Mutating a nanobody against a bacterial DUF2442 domain-containing protein

The target is a bacterial DUF2442 domain-containing protein: MFTELIEISEESLTVTLDDGRALSVPLAWYPRLLAGSQQERENCKLIGDGEGIHWPALDEDISIEGLLAGRRSAESDASLARWLEKRQTQS

The starting binder is a nanobody, numbered sequentially along its chain: EVQLVESGGGLVKPGGSLRLSCAASGFPVSTYDMAWFRQAPGKEREFVSAINRRGGTQYARSVKGRFTISRDNAKNSLYLQMNSLRAEDTAVYYCAAVSERANLLYQGNLDYWGQGTLVTVSS

Modelled complex:
Amino acid sequence: MFTELIEISEESLTVTLDDGRALSVPLAWYPRLLAGSQQERENCKLIGDGEGIHWPALDEDISIEGLLAGRRSAESDASLARWLEKRQTQS
Amino acid sequence: EVQLVESGGGLVKPGGSLRLSCAASGFPVSTYDMAWFRQAPGKEREFVSAINRRGGTQYARSVKGRFTISRDNAKNSLYLQMNSLRAEDTAVYYCAAVSERANLLYQGNLDYWGQGTLVTVSS
């Protein structure tokens, strides 16, 4: 099962799979994506020829298996807060 | 040495059609993901359409239903058929390509770019 196409907005992440199905999930499931700019969200690479998606500017990874299983970000509130603080001080 | 050369731009009246071509050299177009972007005067470059190496296509909302992207592996070329042209389609159109699988809507993921071909839609 591989990602062929990606669409991402402030509201949702939508992937089109190699079998033609589309899966859309709320962007809020992934707080690092939600906190990013639209350009940072669109800057993503396919991993394993589409088994996963990596966002280099946000250091976030999402597997297609996890998306299909309904898995959201497992990052703790404390980890997210530290990451957000680093973004502000690196400007 | 990867090269992309666009052609087919010109002046056309609203409602008209044009077909843009992008001749690729230095790589087989079947092994790269490719896209068309455009830049109108005074505006940022924007996504128009993409075709990945597996044949999946994407279109900007503003062109969907009017533009068709295609690839001819034998001629090693990418095409953009533009129908029902409007004044807002006036722009320099760029062909782009990348060997790494990536989100093609983001211009920063495209490694190779042509010099562009001008399309002017005017009465």

All structures and binding outcomes here are computed predictions, not laboratory measurements.

In trial 1, binder G56 grazes target L5, while binder Q58, also in CDR2, rests on L5 and hydrogen-bonds to the target's I6 backbone. What should G56S/Q58F do to binding relative to the parent sequence, meaning the best design so far?

Prediction: Binding is likely much impaired. The variant has no reliable placement on the target. Serine may restrict the loop, or phenylalanine may be too bulky, but the pair cannot separate these effects.

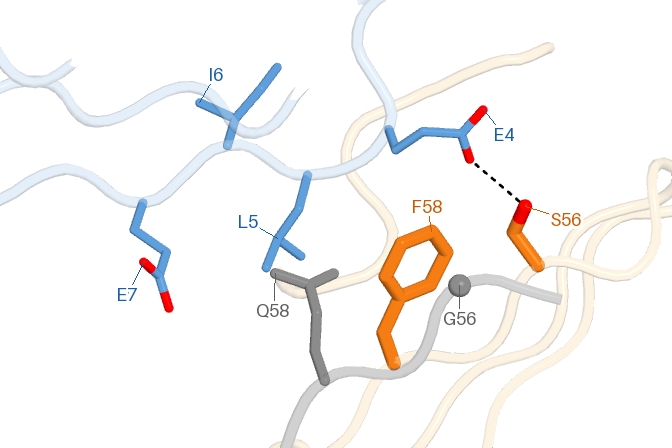
G56S/Q58F near target E4, L5, I6 and E7, with old side chains gray, new ones orange and target residues blue. Each close-up shows one of several predicted models, with close polar atoms joined by dashes; only those that persist from model to model count as bonds in the text.

Trial 2 changes only binder Q58, the partner of target L5 and I6. True or false: Q58V would cost the binder some binding?

Prediction: True, some binding is lost. Valine still meets L5, but its side chain cannot hydrogen-bond to I6. The binder shifts, bringing its L105 against target L5, while its N52 loses a bond to the target's E4 backbone and its R54 stops packing against E4. The short, branched side chain may fit this spot poorly.

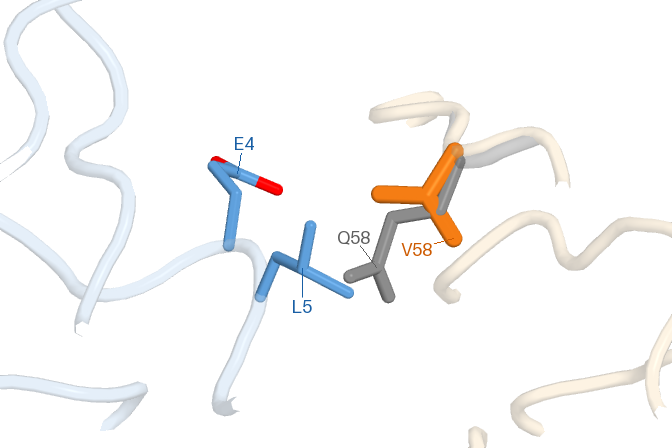
Q58V beside target E4 and L5, with the old binder overlaid on the new pose.

Trial 3 moves to CDR3. Binder Y106 lies across target Q39, E42 and N43 and hydrogen-bonds to Q39; binder N109 hydrogen-bonds to target K45 and the C44 backbone. Would Y106Q/N109Q hurt the binder's grip?

Prediction: Yes, it would weaken binding greatly. No convincing complex emerges. Glutamine is polar too, but it lacks tyrosine's flat ring and reaches farther than asparagine, and either mismatch could be responsible.

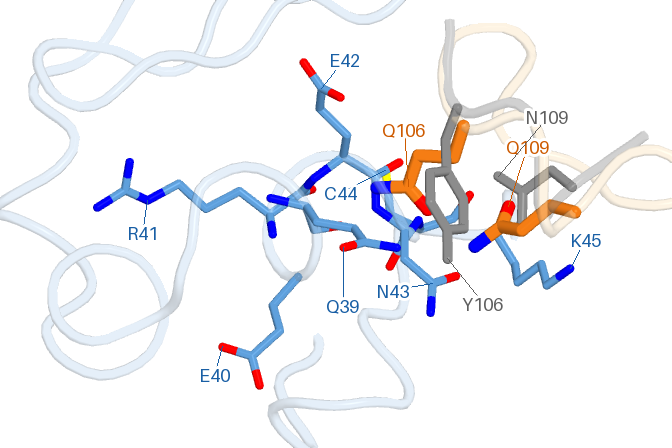
Y106Q/N109Q overlaid on the parent's pose, along target Q39 through K45.

Trial 4 concerns binder N52 in CDR2, which hydrogen-bonds to both the backbone and side chain of target E4. How is binding affected by N52R?

Prediction: Very negatively, with no dependable binding pose. A positive charge near glutamate looks attractive, but arginine is probably too long to reproduce asparagine's close hydrogen bonds.

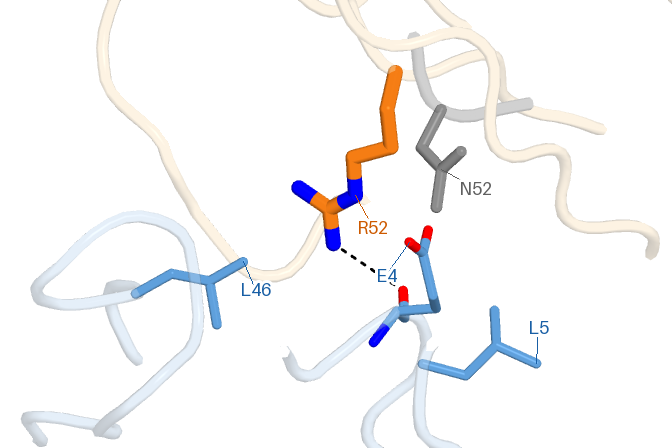
N52R with target E4, L5 and L46.

Trial 5 singles out binder Y106, whose ring covers target Q39, E42 and N43. What outcome do you expect from Y106S?

Prediction: Binding is likely far weaker than for the parent sequence, and the binder's position becomes uncertain. Serine keeps a hydroxyl, so the loss suggests that this partly helical patch needs the ring's reach and broad surface.

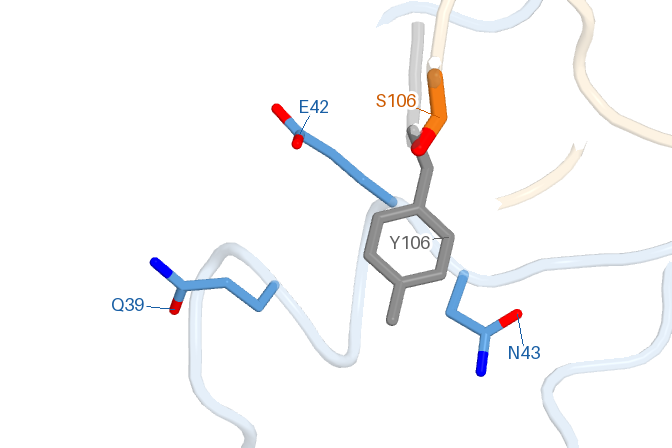
Y106S with target Q39, E42 and N43.

Trial 6 enlarges two lightly engaged binder residues: G56, which brushes target L5, and L105 in CDR3, which only just reaches target I6. True or false: G56W/L105F would sacrifice binding?

Prediction: True, a great deal is lost. No trustworthy interface remains to inspect. Aromatic rings can fill empty space, but one or both may lack room here.

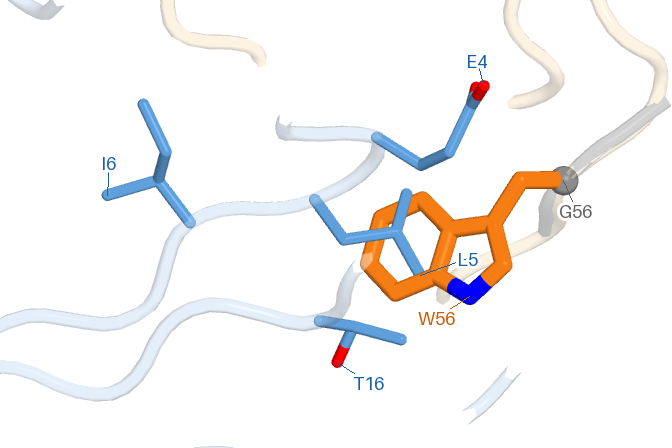
G56W overlaid on the parent's pose, near target E4, L5, I6 and T16.

In trial 7, binder Q58 starts out contacting target L5 and I6, and binder A102 in CDR3 sits against target K45. Would Q58A/A102V loosen the binder's hold?

Prediction: Yes, severely, leaving no well-defined complex. Alanine removes most of the side chain at 58, while valine may crowd the target strand beside 102. Neither can be blamed alone.

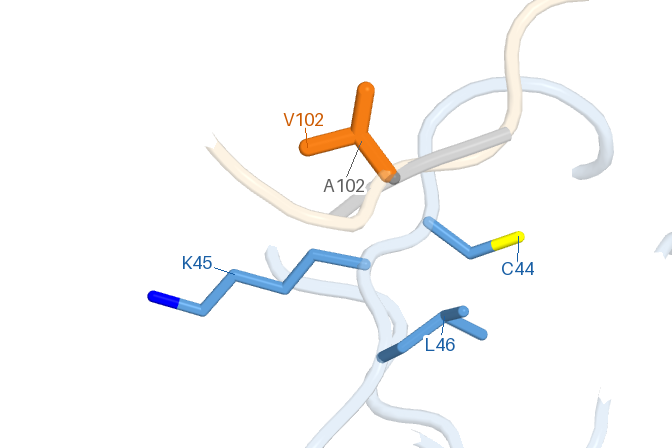
A102V with target C44, K45 and L46.

Trial 8 returns to binder G56 and its faint contact with target L5. How does binding respond to G56P?

Prediction: It hardly changes, and the parent sequence stays. Proline packs against target E4 and L5, so glycine's flexibility appears dispensable. Added contact, however, does not guarantee a better design.

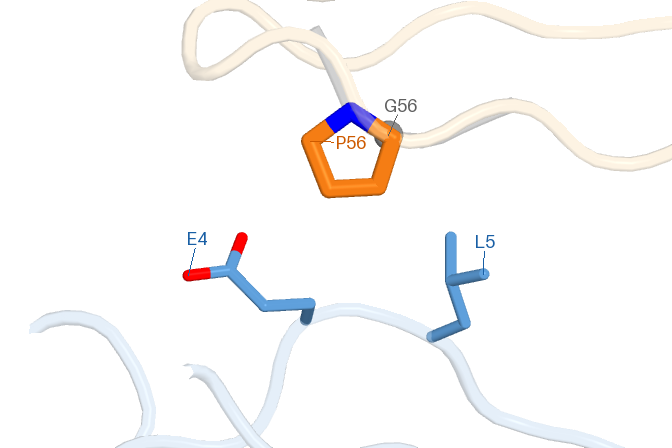
G56P beside target E4 and L5.

Trial 9 alters binder R101 in CDR3. It forms salt bridges with target E4 and D49, leans on target L46 and pairs with that residue through a backbone hydrogen bond. What is the expected result of R101D?

Prediction: Binding is likely impaired sharply, and no credible pose is found. Aspartate puts a negative charge beside two acidic residues, probably turning attraction into repulsion.

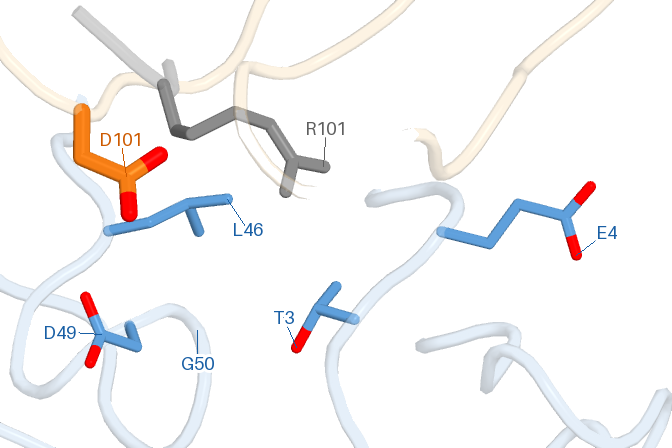
R101D among target T3, E4, L46 and D49.

Trial 10 shortens binder Q58, which touches target L5 and bonds to the I6 backbone, while keeping its amide. True or false: Q58N would cost some binding?

Prediction: False; binding is retained at about the same level, though the mutation is not carried forward. Asparagine keeps the L5 contact and loses the I6 bond. Binder N103 now packs against target I6 and bonds to its backbone, and binder L105 meets target E7. These gains may offset contacts lost by binder N52, R54 and A102, and the bond from position 58 seems replaceable.

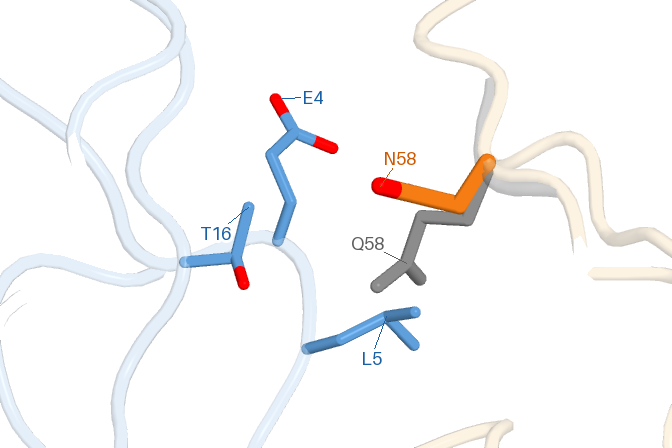
Q58N near target E4, L5 and T16, with the old binder overlaid on the new pose.

Trial 11 preserves the charge of binder R101, the bridge to target E4 and D49. Would R101K hurt the binder's grip?

Prediction: Yes, it would weaken binding drastically. The variant cannot be placed with confidence. Charge alone appears insufficient: arginine's longer reach and flat guanidinium group may engage both acids in a way that lysine's single amine cannot.

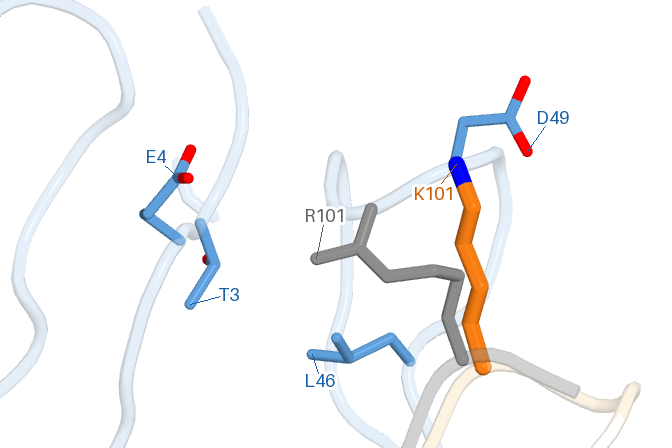
R101K among target T3, E4, L46 and D49.

Trial 12 involves binder Q58, next to target L5 and I6, and binder N109, bonded to target C44 and K45. How is binding affected by Q58L/N109H?

Prediction: Very negatively, with the arrangement of the complex left unresolved. Leucine has no polar group, and histidine's ring may misplace the bonds that asparagine makes. Their separate contributions are unknown.

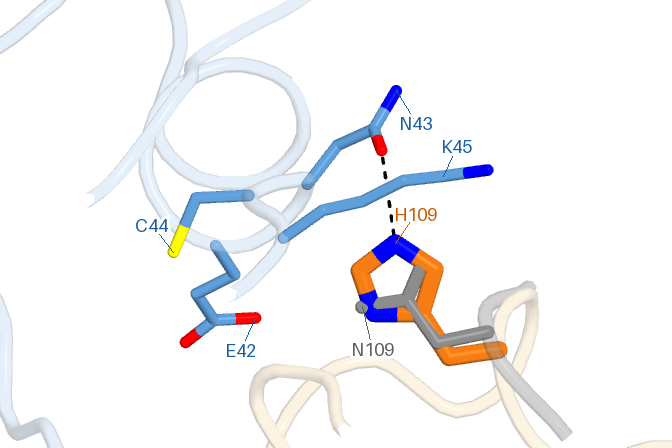
N109H with target E42, N43, C44 and K45.

In trial 13, binder N103 in CDR3 hydrogen-bonds to the target's E42 backbone and nestles against target C44, pairing with it backbone to backbone. How should N103D compare with the parent sequence?

Prediction: It likely binds much more weakly, and no reliable pose appears. Aspartate has nearly the same shape, but it cannot donate a side-chain hydrogen bond to a backbone carbonyl, and its charge may be unwelcome near E42.

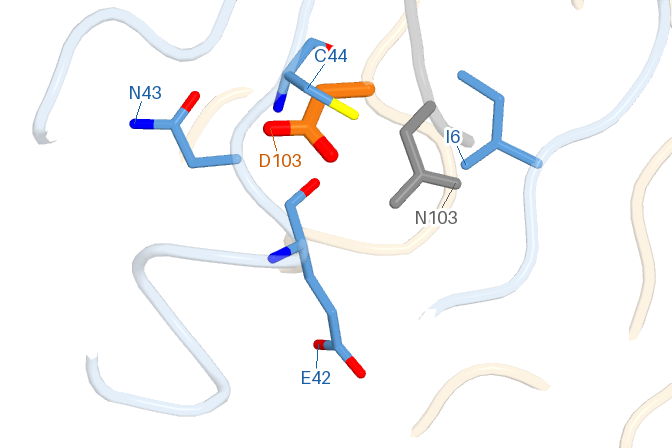
N103D overlaid on the parent's pose, near target I6, E42, N43 and C44.

Trial 14 replaces both binder asparagines that bond to target C44: N103, which also reaches target E42, and N109, which also reaches target K45. True or false: N103M/N109H would give up binding?

Prediction: True, and the loss is large. The binder finds no clear seat. Methionine, like aspartate, lacks the amide donor, which may matter, although histidine at 109 could also contribute.

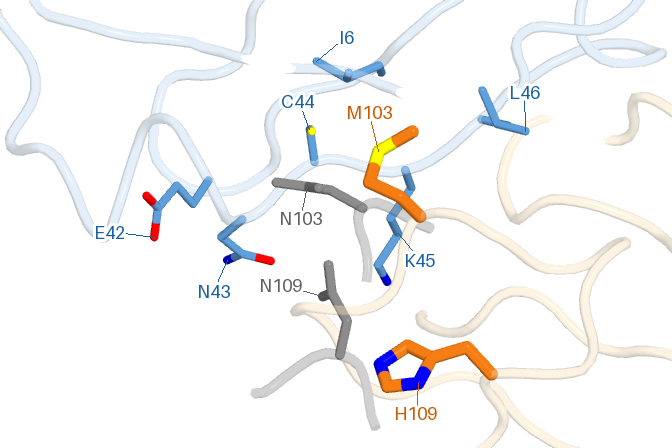
N103M/N109H with target I6 and E42 through L46.

Trial 15 places an amide at binder G56, where glycine scarcely meets target L5. Would G56N hurt the binder's grip?

Prediction: No, it would improve it, and this variant becomes the parent sequence. Binder N56 settles against target E4 and L5, and binder N103 gains contact with target I6. Proline reaches E4 and L5 without benefit, so that packing alone does not explain the gain. Asparagine's polarity, or its ease in adopting glycine-like backbone angles, may help.

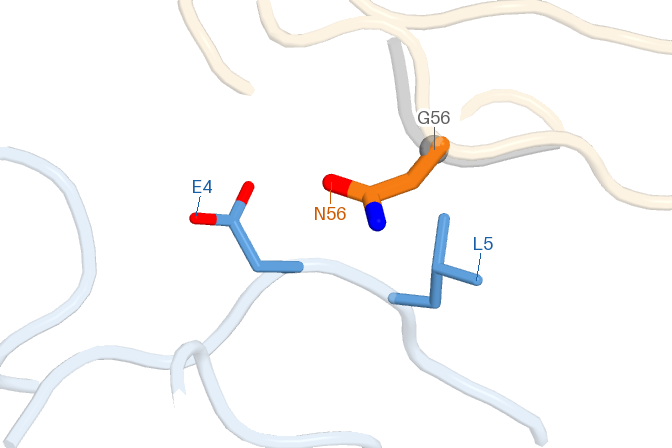
G56N beside target E4 and L5.

In trial 16, with G56N in place, binder Y106 rests on target E42 and N43. How is binding affected by Y106S in this background?

Prediction: Very negatively again, with no convincing pose. Tyrosine has no hydrogen bond to target Q39 in this parent, which strengthens the inference that its ring packing is what matters.

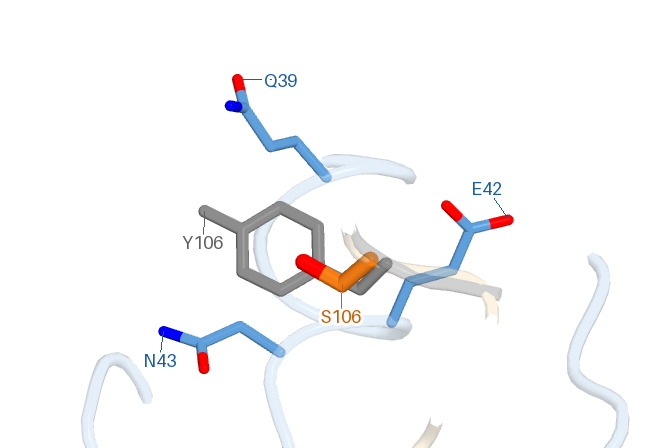
Y106S with target Q39, E42 and N43.

Trial 17 introduces opposite charges into CDR3. Binder S99 makes no lasting target contact, and binder L105 skims target I6. What do you expect from S99E/L105R?

Prediction: Binding is likely improved, and both mutations join G56N in the parent sequence. Binder R105 lies against target E7 and forms a salt bridge with it, while binder E99 has no steady partner on the target. The new charge pair is a plausible cause, but neither mutation is tested alone.

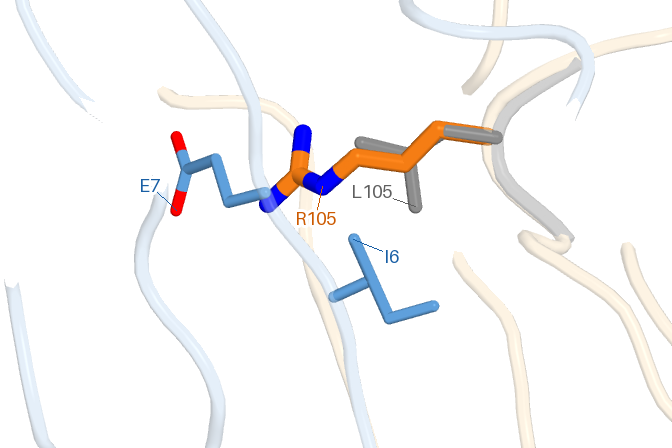
L105R beside target I6 and E7.

In trial 18, binder N52 hydrogen-bonds to target E4, while its CDR2 neighbor R54 presses against E4 and forms salt bridges with target E4 and D49. True or false: N52T/R54F would cost binding?

Prediction: True, much is lost. Threonine touches target E4 and L5 and bonds to the E4 side chain, but misses its backbone. Phenylalanine keeps the E4 packing without either salt bridge. Binder N56 and R101 gain hydrogen bonds to E4, yet N56 leaves L5 and R101 loses its bridge to D49. Poorer charge pairing probably contributes, though the mutations cannot be separated.

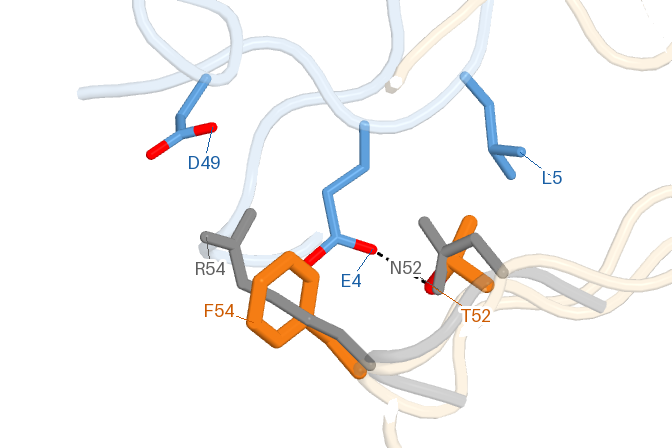
N52T/R54F with target E4, L5 and D49.

Trial 19 exchanges two hydrogen-bonding binder residues: N52, paired with target E4, and N109, paired with target C44 and K45. Would N52Y/N109V weaken the binder's hold?

Prediction: Yes, greatly. Tyrosine lies against target E4 and L5 without the hydrogen bonds, and valine merely brushes target N43. Binder N56, N103 and R105 also lose their packing against target E4, I6 and E7, respectively. Bulk and nonpolar surface seem poor substitutes for well-placed amides.

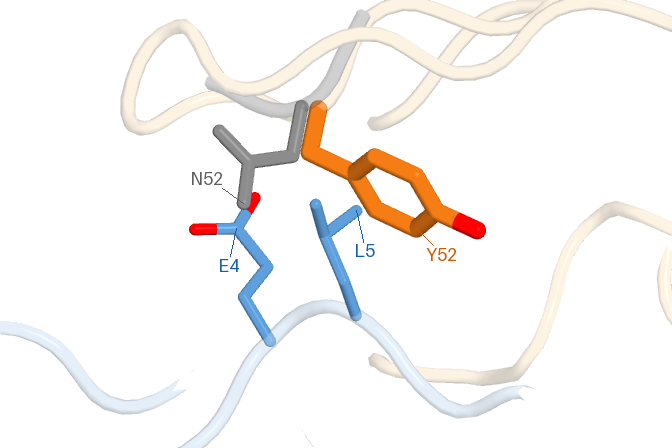
N52Y beside target E4 and L5.

The best design overall carries G56N/S99E/L105R and is predicted to bind far better than the start, with a confidently modelled interface: EVQLVESGGGLVKPGGSLRLSCAASGFPVSTYDMAWFRQAPGKEREFVSAINRRGNTQYARSVKGRFTISRDNAKNSLYLQMNSLRAEDTAVYYCAAVEERANLRYQGNLDYWGQGTLVTVSS

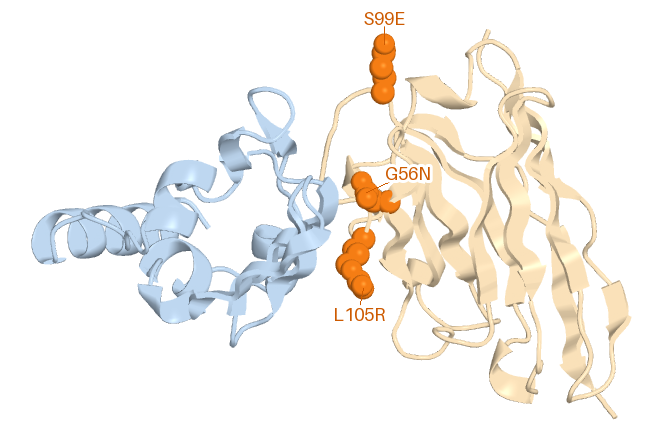
The whole final complex, with the target pale blue, the binder pale orange and the G56N/S99E/L105R side chains as orange spheres.

The predictions favor a binder that meets this target's acidic residues with arginine. Binder R54 and R101 engage target E4 and D49, and binder R105 reaches target E7. Binder E100 supplies the opposite pairing, with target K45, in the final design.

They also favor compact amides along the target's exposed backbone: binder N52 at target E4, N103 at E42 and C44, and N109 at C44 and the K45 side chain. Asparagine is the best residue tried at binder position 56, and either glutamine or asparagine suits 58. Binder Y106 provides a broad ring over target Q39, E42 and N43, while the small binder A102 fits against target K45.

The predictions argue against replacing binder R101, even with lysine, shrinking Y106, or putting arginine at 52, aspartate at 103 or valine at 58. Combinations that add aromatic or hydrophobic bulk also fare poorly, which suggests that this surface rewards well-positioned polar groups more than extra nonpolar area.